# A minibinder for an SRPBCC domain protein

A proline at the start of a helix is the landmark of this site, with an arginine-bearing loop just before it and small or nonpolar side chains a turn beyond. The target is an SRPBCC domain-containing protein from the Terrabacteria group, and the binder has 65 residues. Every structure and binding verdict here is computed, and none is measured.

Target sequence: MITTTDYRTSVRVNASADVVFDAVTTVDALAAWWSPVTGSGKAGGDLRFPMVDDQPPLLIHVDETSRPTTVRWTVVECTFMEDWVGTRPTFMITPLDGDACELTFEHLGLNDELECKDMCSRSWNHFVRTSLRELAEGGPGAPNRSPRDLARRAAEERA

Starting binder: MEETELIAKFLEGLDPDSEEGKKAAEALKKYTKDELIAVHDYYAKKNGQPPIDEKKLDEILKKVR

The two are predicted to dock like this:
Amino acid sequence: MITTTDYRTSVRVNASADVVFDAVTTVDALAAWWSPVTGSGKAGGDLRFPMVDDQPPLLIHVDETSRPTTVRWTVVECTFMEDWVGTRPTFMITPLDGDACELTFEHLGLNDELECKDMCSRSWNHFVRTSLRELAEGGPGAPNRSPRDLARRAAEERA
Amino acid sequence: MEETELIAKFLEGLDPDSEEGKKAAEALKKYTKDELIAVHDYYAKKNGQPPIDEKKLDEILKKVR
């Protein structure tokens, strides 16, 4: 069920759609731009992100991958943020001329009814718009608990 | 040992001439002052310790850079 104001962002990436697709479907890349993870990023696979110390991992099922344009996830378990269960992070990648692409990310179900909307949106702004894009463009990414992520969080707490 | 943990230990007084100290000193060059503060304070909070003294950090950075 989709509400009117799900989180959505679009960013131009100076890398091919295949590079971005690989970044969202392989565990090494996911760990480099988002967070440590185990499992499989292929269609039908499960991804386990231990996001919070002493909590079960965030469990994501990979519903669909269609190279290089589409990756769809469903959040299956999220004990530290139960409102995420059943929501669907979705990556849509549109090839552009000259080894570039437009990445659109939607988190279907992440809307104003969720308590975490503001904090989760700021986190996705960092991880998708900055970390994923920079990893795809040849940089190291800035995943969860990296110095850059920690500095971002600290700055947001001061504001 | 994670790089961020190594950095935090160096900022708390790890021997700069040790192998770990040399690795940490090189790692410090990659990050801004704000990033180093955030790394230190993340581990300090987990260990019940105070935030880093910025004057102490400035002195450390002068020696490394």

The starting design, which is the first running best, meets the target mainly through its third helix. Binder Glu35 lies against target Pro147, Arg148 and Ala151, and binder Ala38 against target Leu150 and Ala151. Binder Thr4, Tyr31 and Val39 also touch Pro147. Further along, binder Tyr42 hydrogen-bonds to target Arg145 and rests on it and Leu150, while binder Lys46 forms a salt bridge with target Asp53.

## Around the target's Pro147

What is the verdict on E35F/K46Y: a help, a hindrance or neither for binding? A large predicted hindrance. The variant has no dependable placement on the target. Phenylalanine puts a rigid, uncharged ring where binder Glu35 meets target Pro147, Arg148 and Ala151, and tyrosine cannot reproduce Lys46's salt bridge with target Asp53. Either change could be responsible.

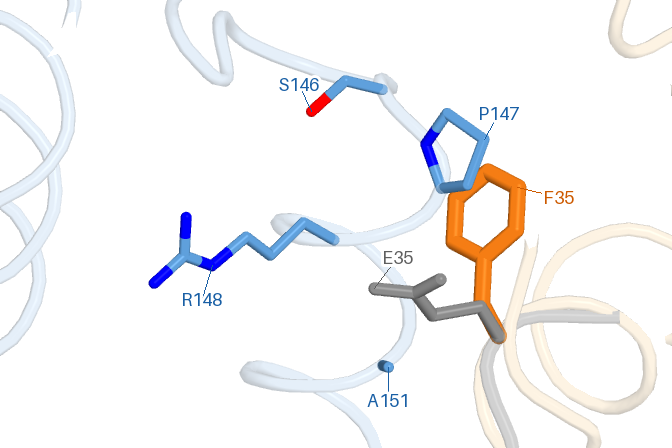
E35F overlaid on the earlier pose near target Pro147, Arg148 and Ala151, with the old side chain gray, the new one orange and target residues blue. Only one of the repeated predictions is pictured each time, with dashes for its possible hydrogen bonds; some don't hold up in repeat predictions, and the text doesn't count them.

How does D34L/E35W change affinity for the target? It probably lowers it sharply. Binder Asp34 only grazes target Ala151, but Glu35 sits in the middle of the site. With leucine and tryptophan there, the modelled binding position becomes uncertain. Losing neighboring negative charges may be costly opposite an arginine-rich helix, and tryptophan may also be too bulky.

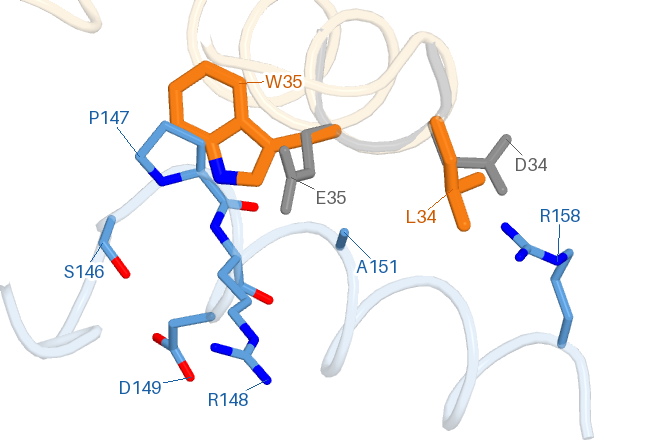
D34L/E35W overlaid on the earlier pose near target Pro147, Arg148, Ala151 and Arg158.

Should I expect T4E/Y31F to boost binding? No, expect a steep decline. The contacts do not explain it: binder Phe31 still touches target Pro147, and Glu4, in the first helix, keeps that proline contact and adds target Ser146. The missing tyrosine hydroxyl or the new charge beside a nonpolar ring might matter, but neither is tested alone.

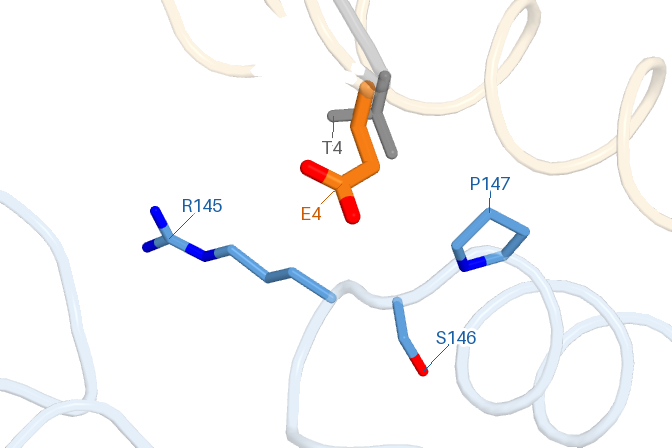
T4E beside target Arg145, Ser146 and Pro147.

## The third helix and the loop before it

Does E35Q/Y42L make this a better binder? No, a much worse one is predicted. No convincing complex emerges. Glutamine keeps roughly the shape of binder Glu35 but drops its charge near target Arg148. Leucine at 42 could in principle pack against target Leu150, yet it has no hydroxyl to hydrogen-bond with target Arg145 as Tyr42 does.

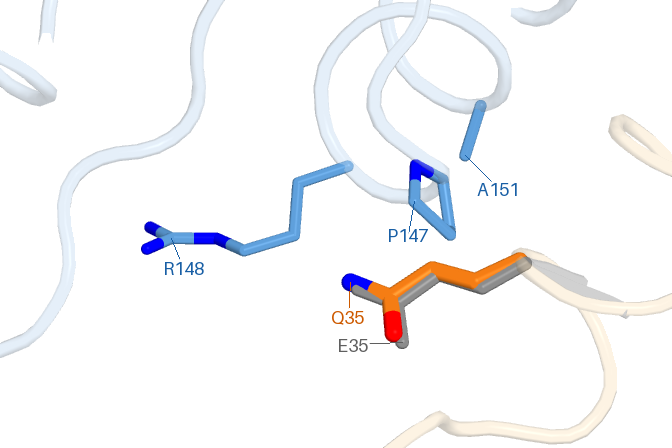
E35Q beside target Pro147, Arg148 and Ala151.

Relative to the running best, would T4W/Y42I be expected to raise or lower binding? Lower it, most likely by a lot. It is unclear where this variant would sit. Tryptophan is far larger than binder Thr4 and may crowd target Pro147. Isoleucine lacks the ring and hydroxyl with which binder Tyr42 engages target Arg145 and Leu150.

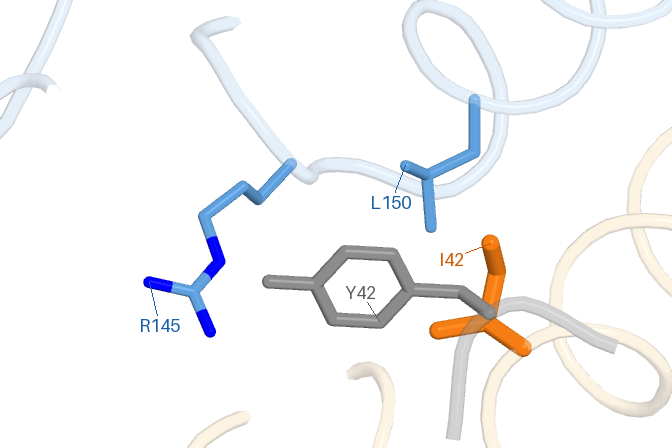
Y42I beside target Arg145 and Leu150.

Is Y31F/E35Q a help, a hindrance or neither? A serious hindrance, by prediction. Both edits nearly preserve shape, removing a hydroxyl from the binder's loop and a charge from its third helix. Even so, the variant finds no reliable seat around target Pro147. This suggests that polar chemistry matters at one or both positions.

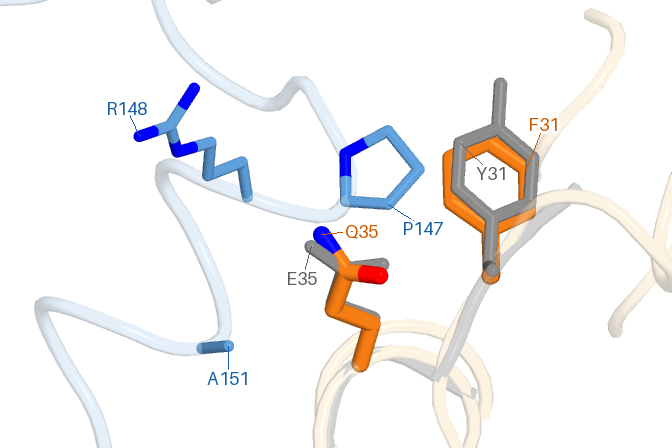
Y31F/E35Q overlaid on the earlier pose near target Pro147, Arg148 and Ala151.

What does Y31W/E35V do to affinity? It probably reduces it greatly. Binder positions 31 and 35 both contact target Pro147 in the running best, whereas the variant's arrangement is unresolved. Tryptophan enlarges the ring at 31. Valine is short, uncharged and less suited to a helix, so it may be unable to span Pro147, Arg148 and Ala151 as glutamate does.

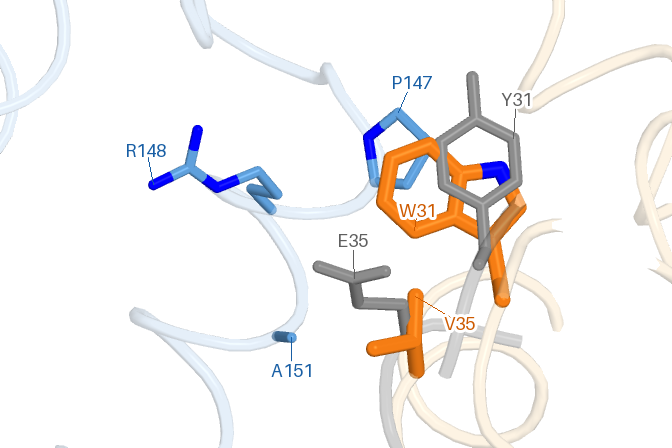
Y31W/E35V beside target Pro147, Arg148 and Ala151.

Should I expect stronger binding from Y31L/E35D? No, expect it to be much weaker. Binder Leu31 still meets target Pro147, but Asp35 loses Pro147 and Arg148 and only skims Ala151. Binder Ala38 also loses target Leu150. New contacts, from binder Glu2 to target Arg145 and from Thr4 to Ser146 and the Arg145 backbone, do not compensate. Aspartate keeps glutamate's charge with one carbon fewer, so reach may matter at 35, though Y31L could also contribute.

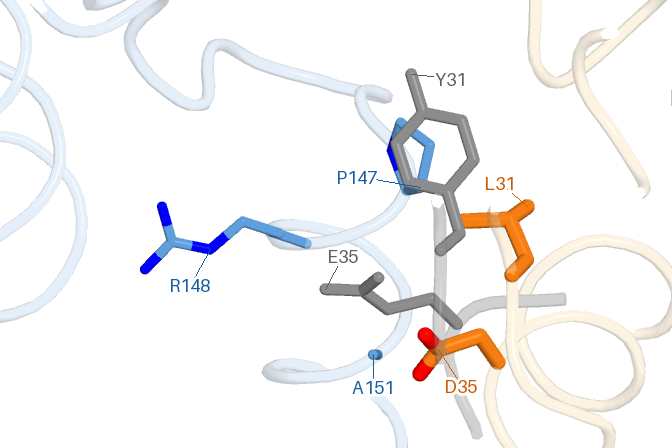
Y31L/E35D beside target Pro147, Arg148 and Ala151.

## Along the target's helix toward Arg158

Does D34E/V39A make this a better binder? Yes, it is predicted to. Where binder Asp34 merely brushes target Ala151, the longer Glu34 forms a salt bridge with target Arg158. Ala39 keeps valine's contact with target Pro147 using a smaller side chain that favors a helix. Binder Thr4 trades its Pro147 contact for a hydrogen bond to the target's Arg145 backbone. Added reach and a closer fit are both plausible causes. The pair is carried forward as the new running best.

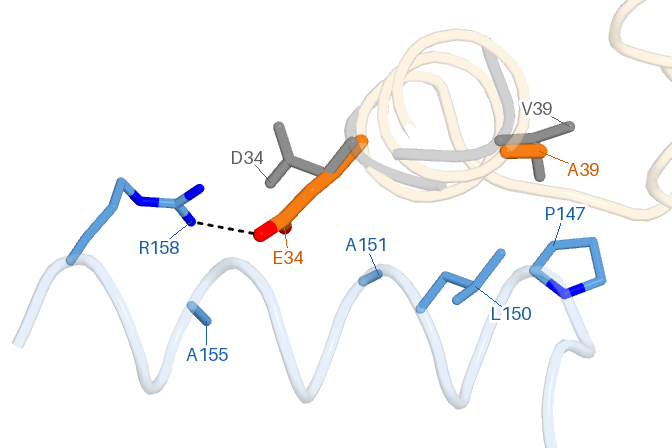
D34E/V39A beside target Pro147, Leu150, Ala151 and Arg158.

Against this running best, would Y31F/Y42Q be expected to raise or lower binding? Lower it, most likely a great deal. The variant cannot be placed with confidence. Glutamine can form hydrogen bonds, but it lacks the reach and broad face that binder Tyr42 offers target Arg145 and Leu150. Position 31 again loses its hydroxyl near target Pro147, so the cause remains ambiguous.

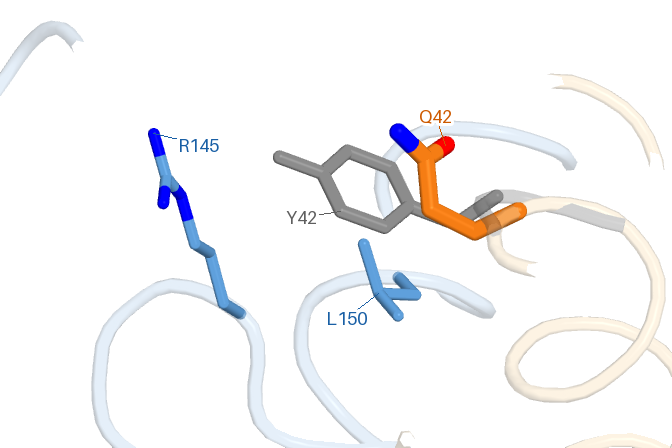
Y42Q beside target Arg145 and Leu150.

What is the verdict on E34Q/E35Q? A major predicted hindrance. Binder Gln35 retains the contacts with target Pro147, Arg148 and Ala151, but Gln34 loses the salt bridge and makes only glancing contact with target Ala151 and Arg158. Since the shapes hardly change, the likeliest reading is that this arginine-rich surface favors negative charge at one or both positions.

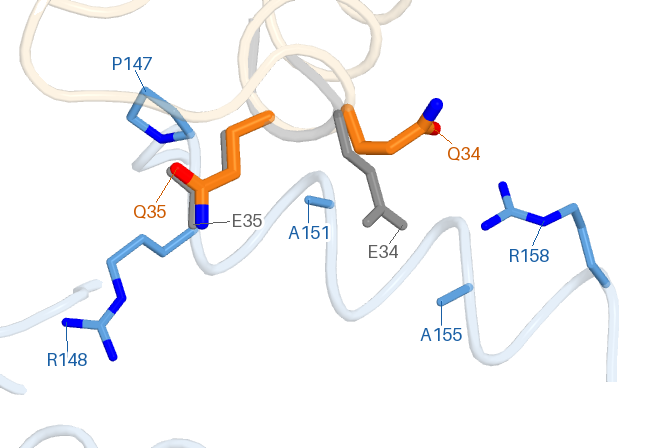
E34Q/E35Q beside target Pro147, Arg148, Ala151 and Arg158.

How does E34Q/Y42K change affinity? It probably cuts it heavily. No trustworthy binding geometry results. Binder position 34 gives up the charge that pairs with target Arg158. Lysine at 42 replaces a hydrogen-bonding ring with a positive charge, which target Arg145 and the nearby Arg153 might repel.

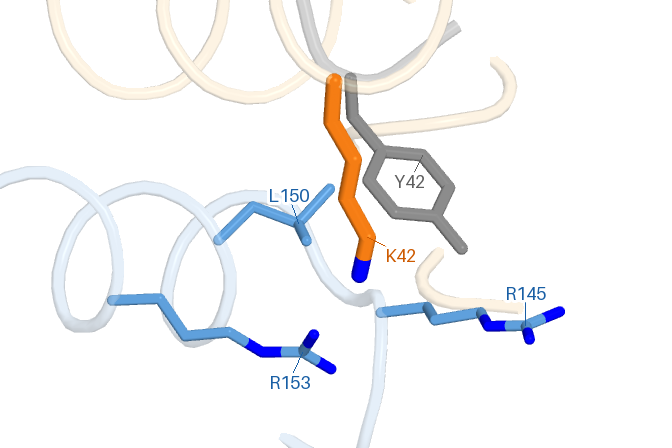
Y42K overlaid on the earlier pose near target Arg145, Leu150 and Arg153.

## The target's loops and the start of its helix

Should I expect E34Q/K46E to boost binding? No, expect a decline, though a milder one than with the other E34Q variants. Binder Gln34 again only brushes target Ala151 and Arg158. Binder Lys46 pairs with target Asp53 while lying near the like-charged Arg145. Glutamate removes that positive pairing with Arg145, but turns the salt bridge into a meeting of negative charges. The lost ion pairs probably account for the drop.

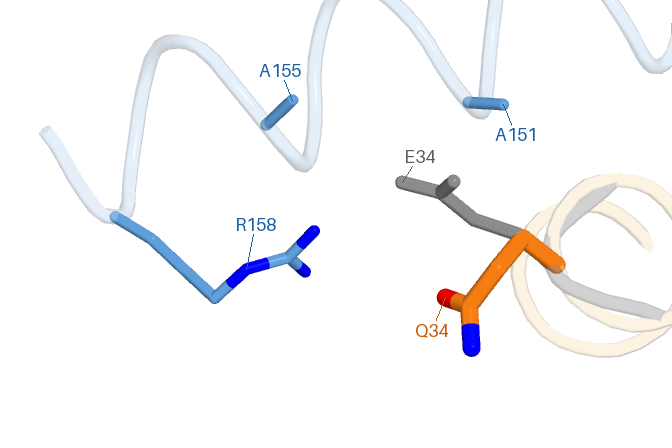
E34Q beside target Ala151, Ala155 and Arg158.

Does T4F/A38V make this a better binder? No, the prediction is for a far worse one. The binder's position on the target becomes doubtful. Phenylalanine has no hydroxyl to take over binder Thr4's hydrogen bond to the target's Arg145 backbone. Valine adds branched bulk where binder Ala38 lies against target Leu150 and Ala151, possibly holding the helices apart.

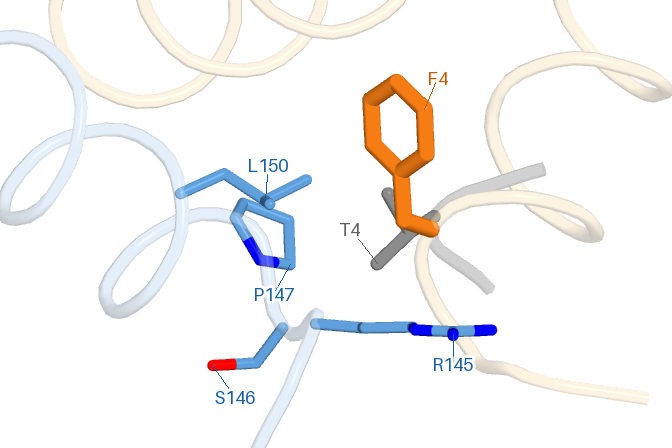
T4F beside target Arg145, Ser146, Pro147 and Leu150.

Would E2Q/E35D be expected to raise or lower binding? Lower it, most likely by a wide margin. The modelled complex is unreliable. Binder Glu2 only just reaches target Arg145, and glutamine removes any charge attraction between them. Aspartate again shortens the side chain that spans target Pro147, Arg148 and Ala151. The result fits a need for length at 35 without proving it.

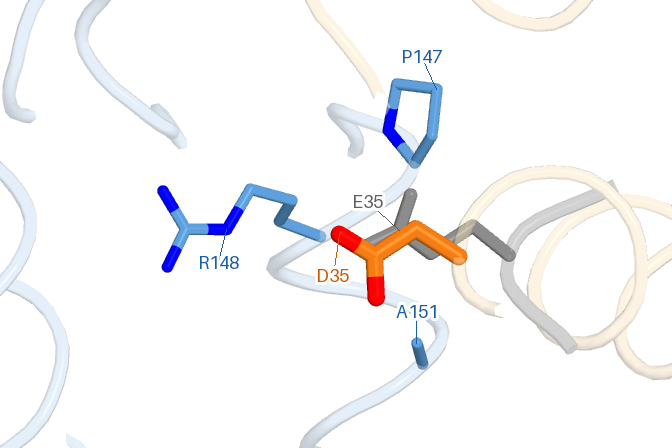
E35D beside target Pro147, Arg148 and Ala151.

Is A39K/K46P a help, a hindrance or neither? A severe predicted hindrance. The variant settles into no clear position. Lysine puts a long, positive side chain where binder Ala39 meets target Pro147, close to the target's arginines. Proline at 46 removes the partner for target Asp53 and may distort the binder's third helix.

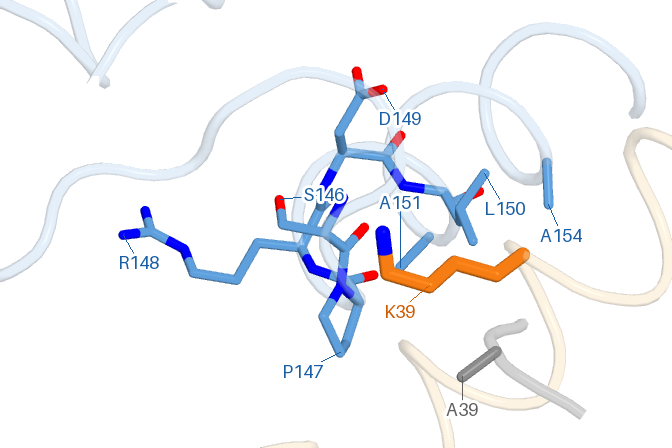
A39K overlaid on the earlier pose near target Pro147, Arg148, Leu150 and Ala151.

How does T4S/Q49K change affinity? It probably raises it. Binder Ser4 keeps the hydrogen bond to the target's Arg145 backbone while shedding threonine's methyl group. Binder Glu2 now lies against Arg145 and forms a salt bridge with it, perhaps because the smaller serine lets the chain settle closer. Position 49, in a binder loop, has no consistent target contact as glutamine or lysine, though an indirect effect is possible. Both edits join the running best.

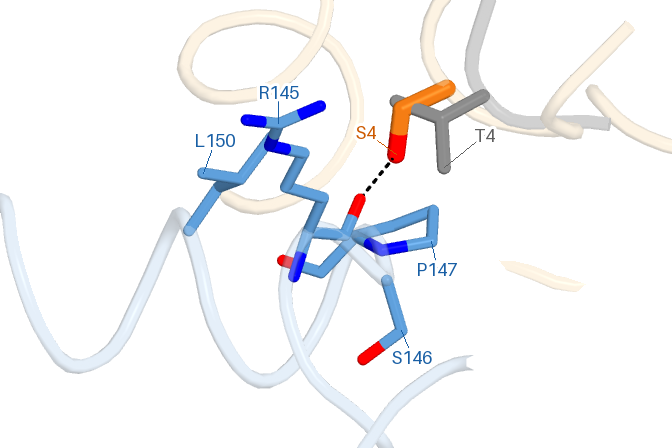
T4S beside target Arg145, Ser146, Pro147 and Leu150.

## The whole interface

The best design overall carries T4S/D34E/V39A/Q49K. It is predicted to bind far better than the starting design, and its interface is modelled with confidence.

Final binder: MEESELIAKFLEGLDPDSEEGKKAAEALKKYTKEELIAAHDYYAKKNGKPPIDEKKLDEILKKVR

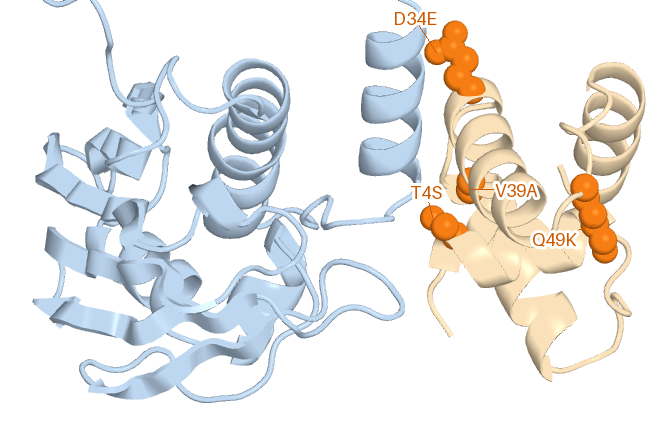
The final complex, with the target pale blue, the binder pale orange and side chains that differ from the start shown as orange spheres.

The predictions favor a binder that surrounds target Pro147 and engages Arg145. On the binder, that means a tyrosine at 31 against the proline, a full-length glutamate at 35 across Pro147, Arg148 and Ala151, and a small alanine at 38 against Leu150 and Ala151. Target Arg145 suits an acid at 2, a small hydroxyl-bearing residue at 4 for its backbone, and a tyrosine at 42, which also covers Leu150. Lysine at 46 supplies the partner for target Asp53.

Glutamate at 34 and alanine at 39 are favored as a pair, although their contacts with target Arg158 and Pro147 are not among the final model's main ones.

The predictions argue against neutralizing the acids at 34 and 35, shortening 35, replacing either tyrosine, adding bulk at 4, 38 or 39, and giving up the positive charge at 46. Every variant changes two residues at once, so these preferences for individual positions remain inferences.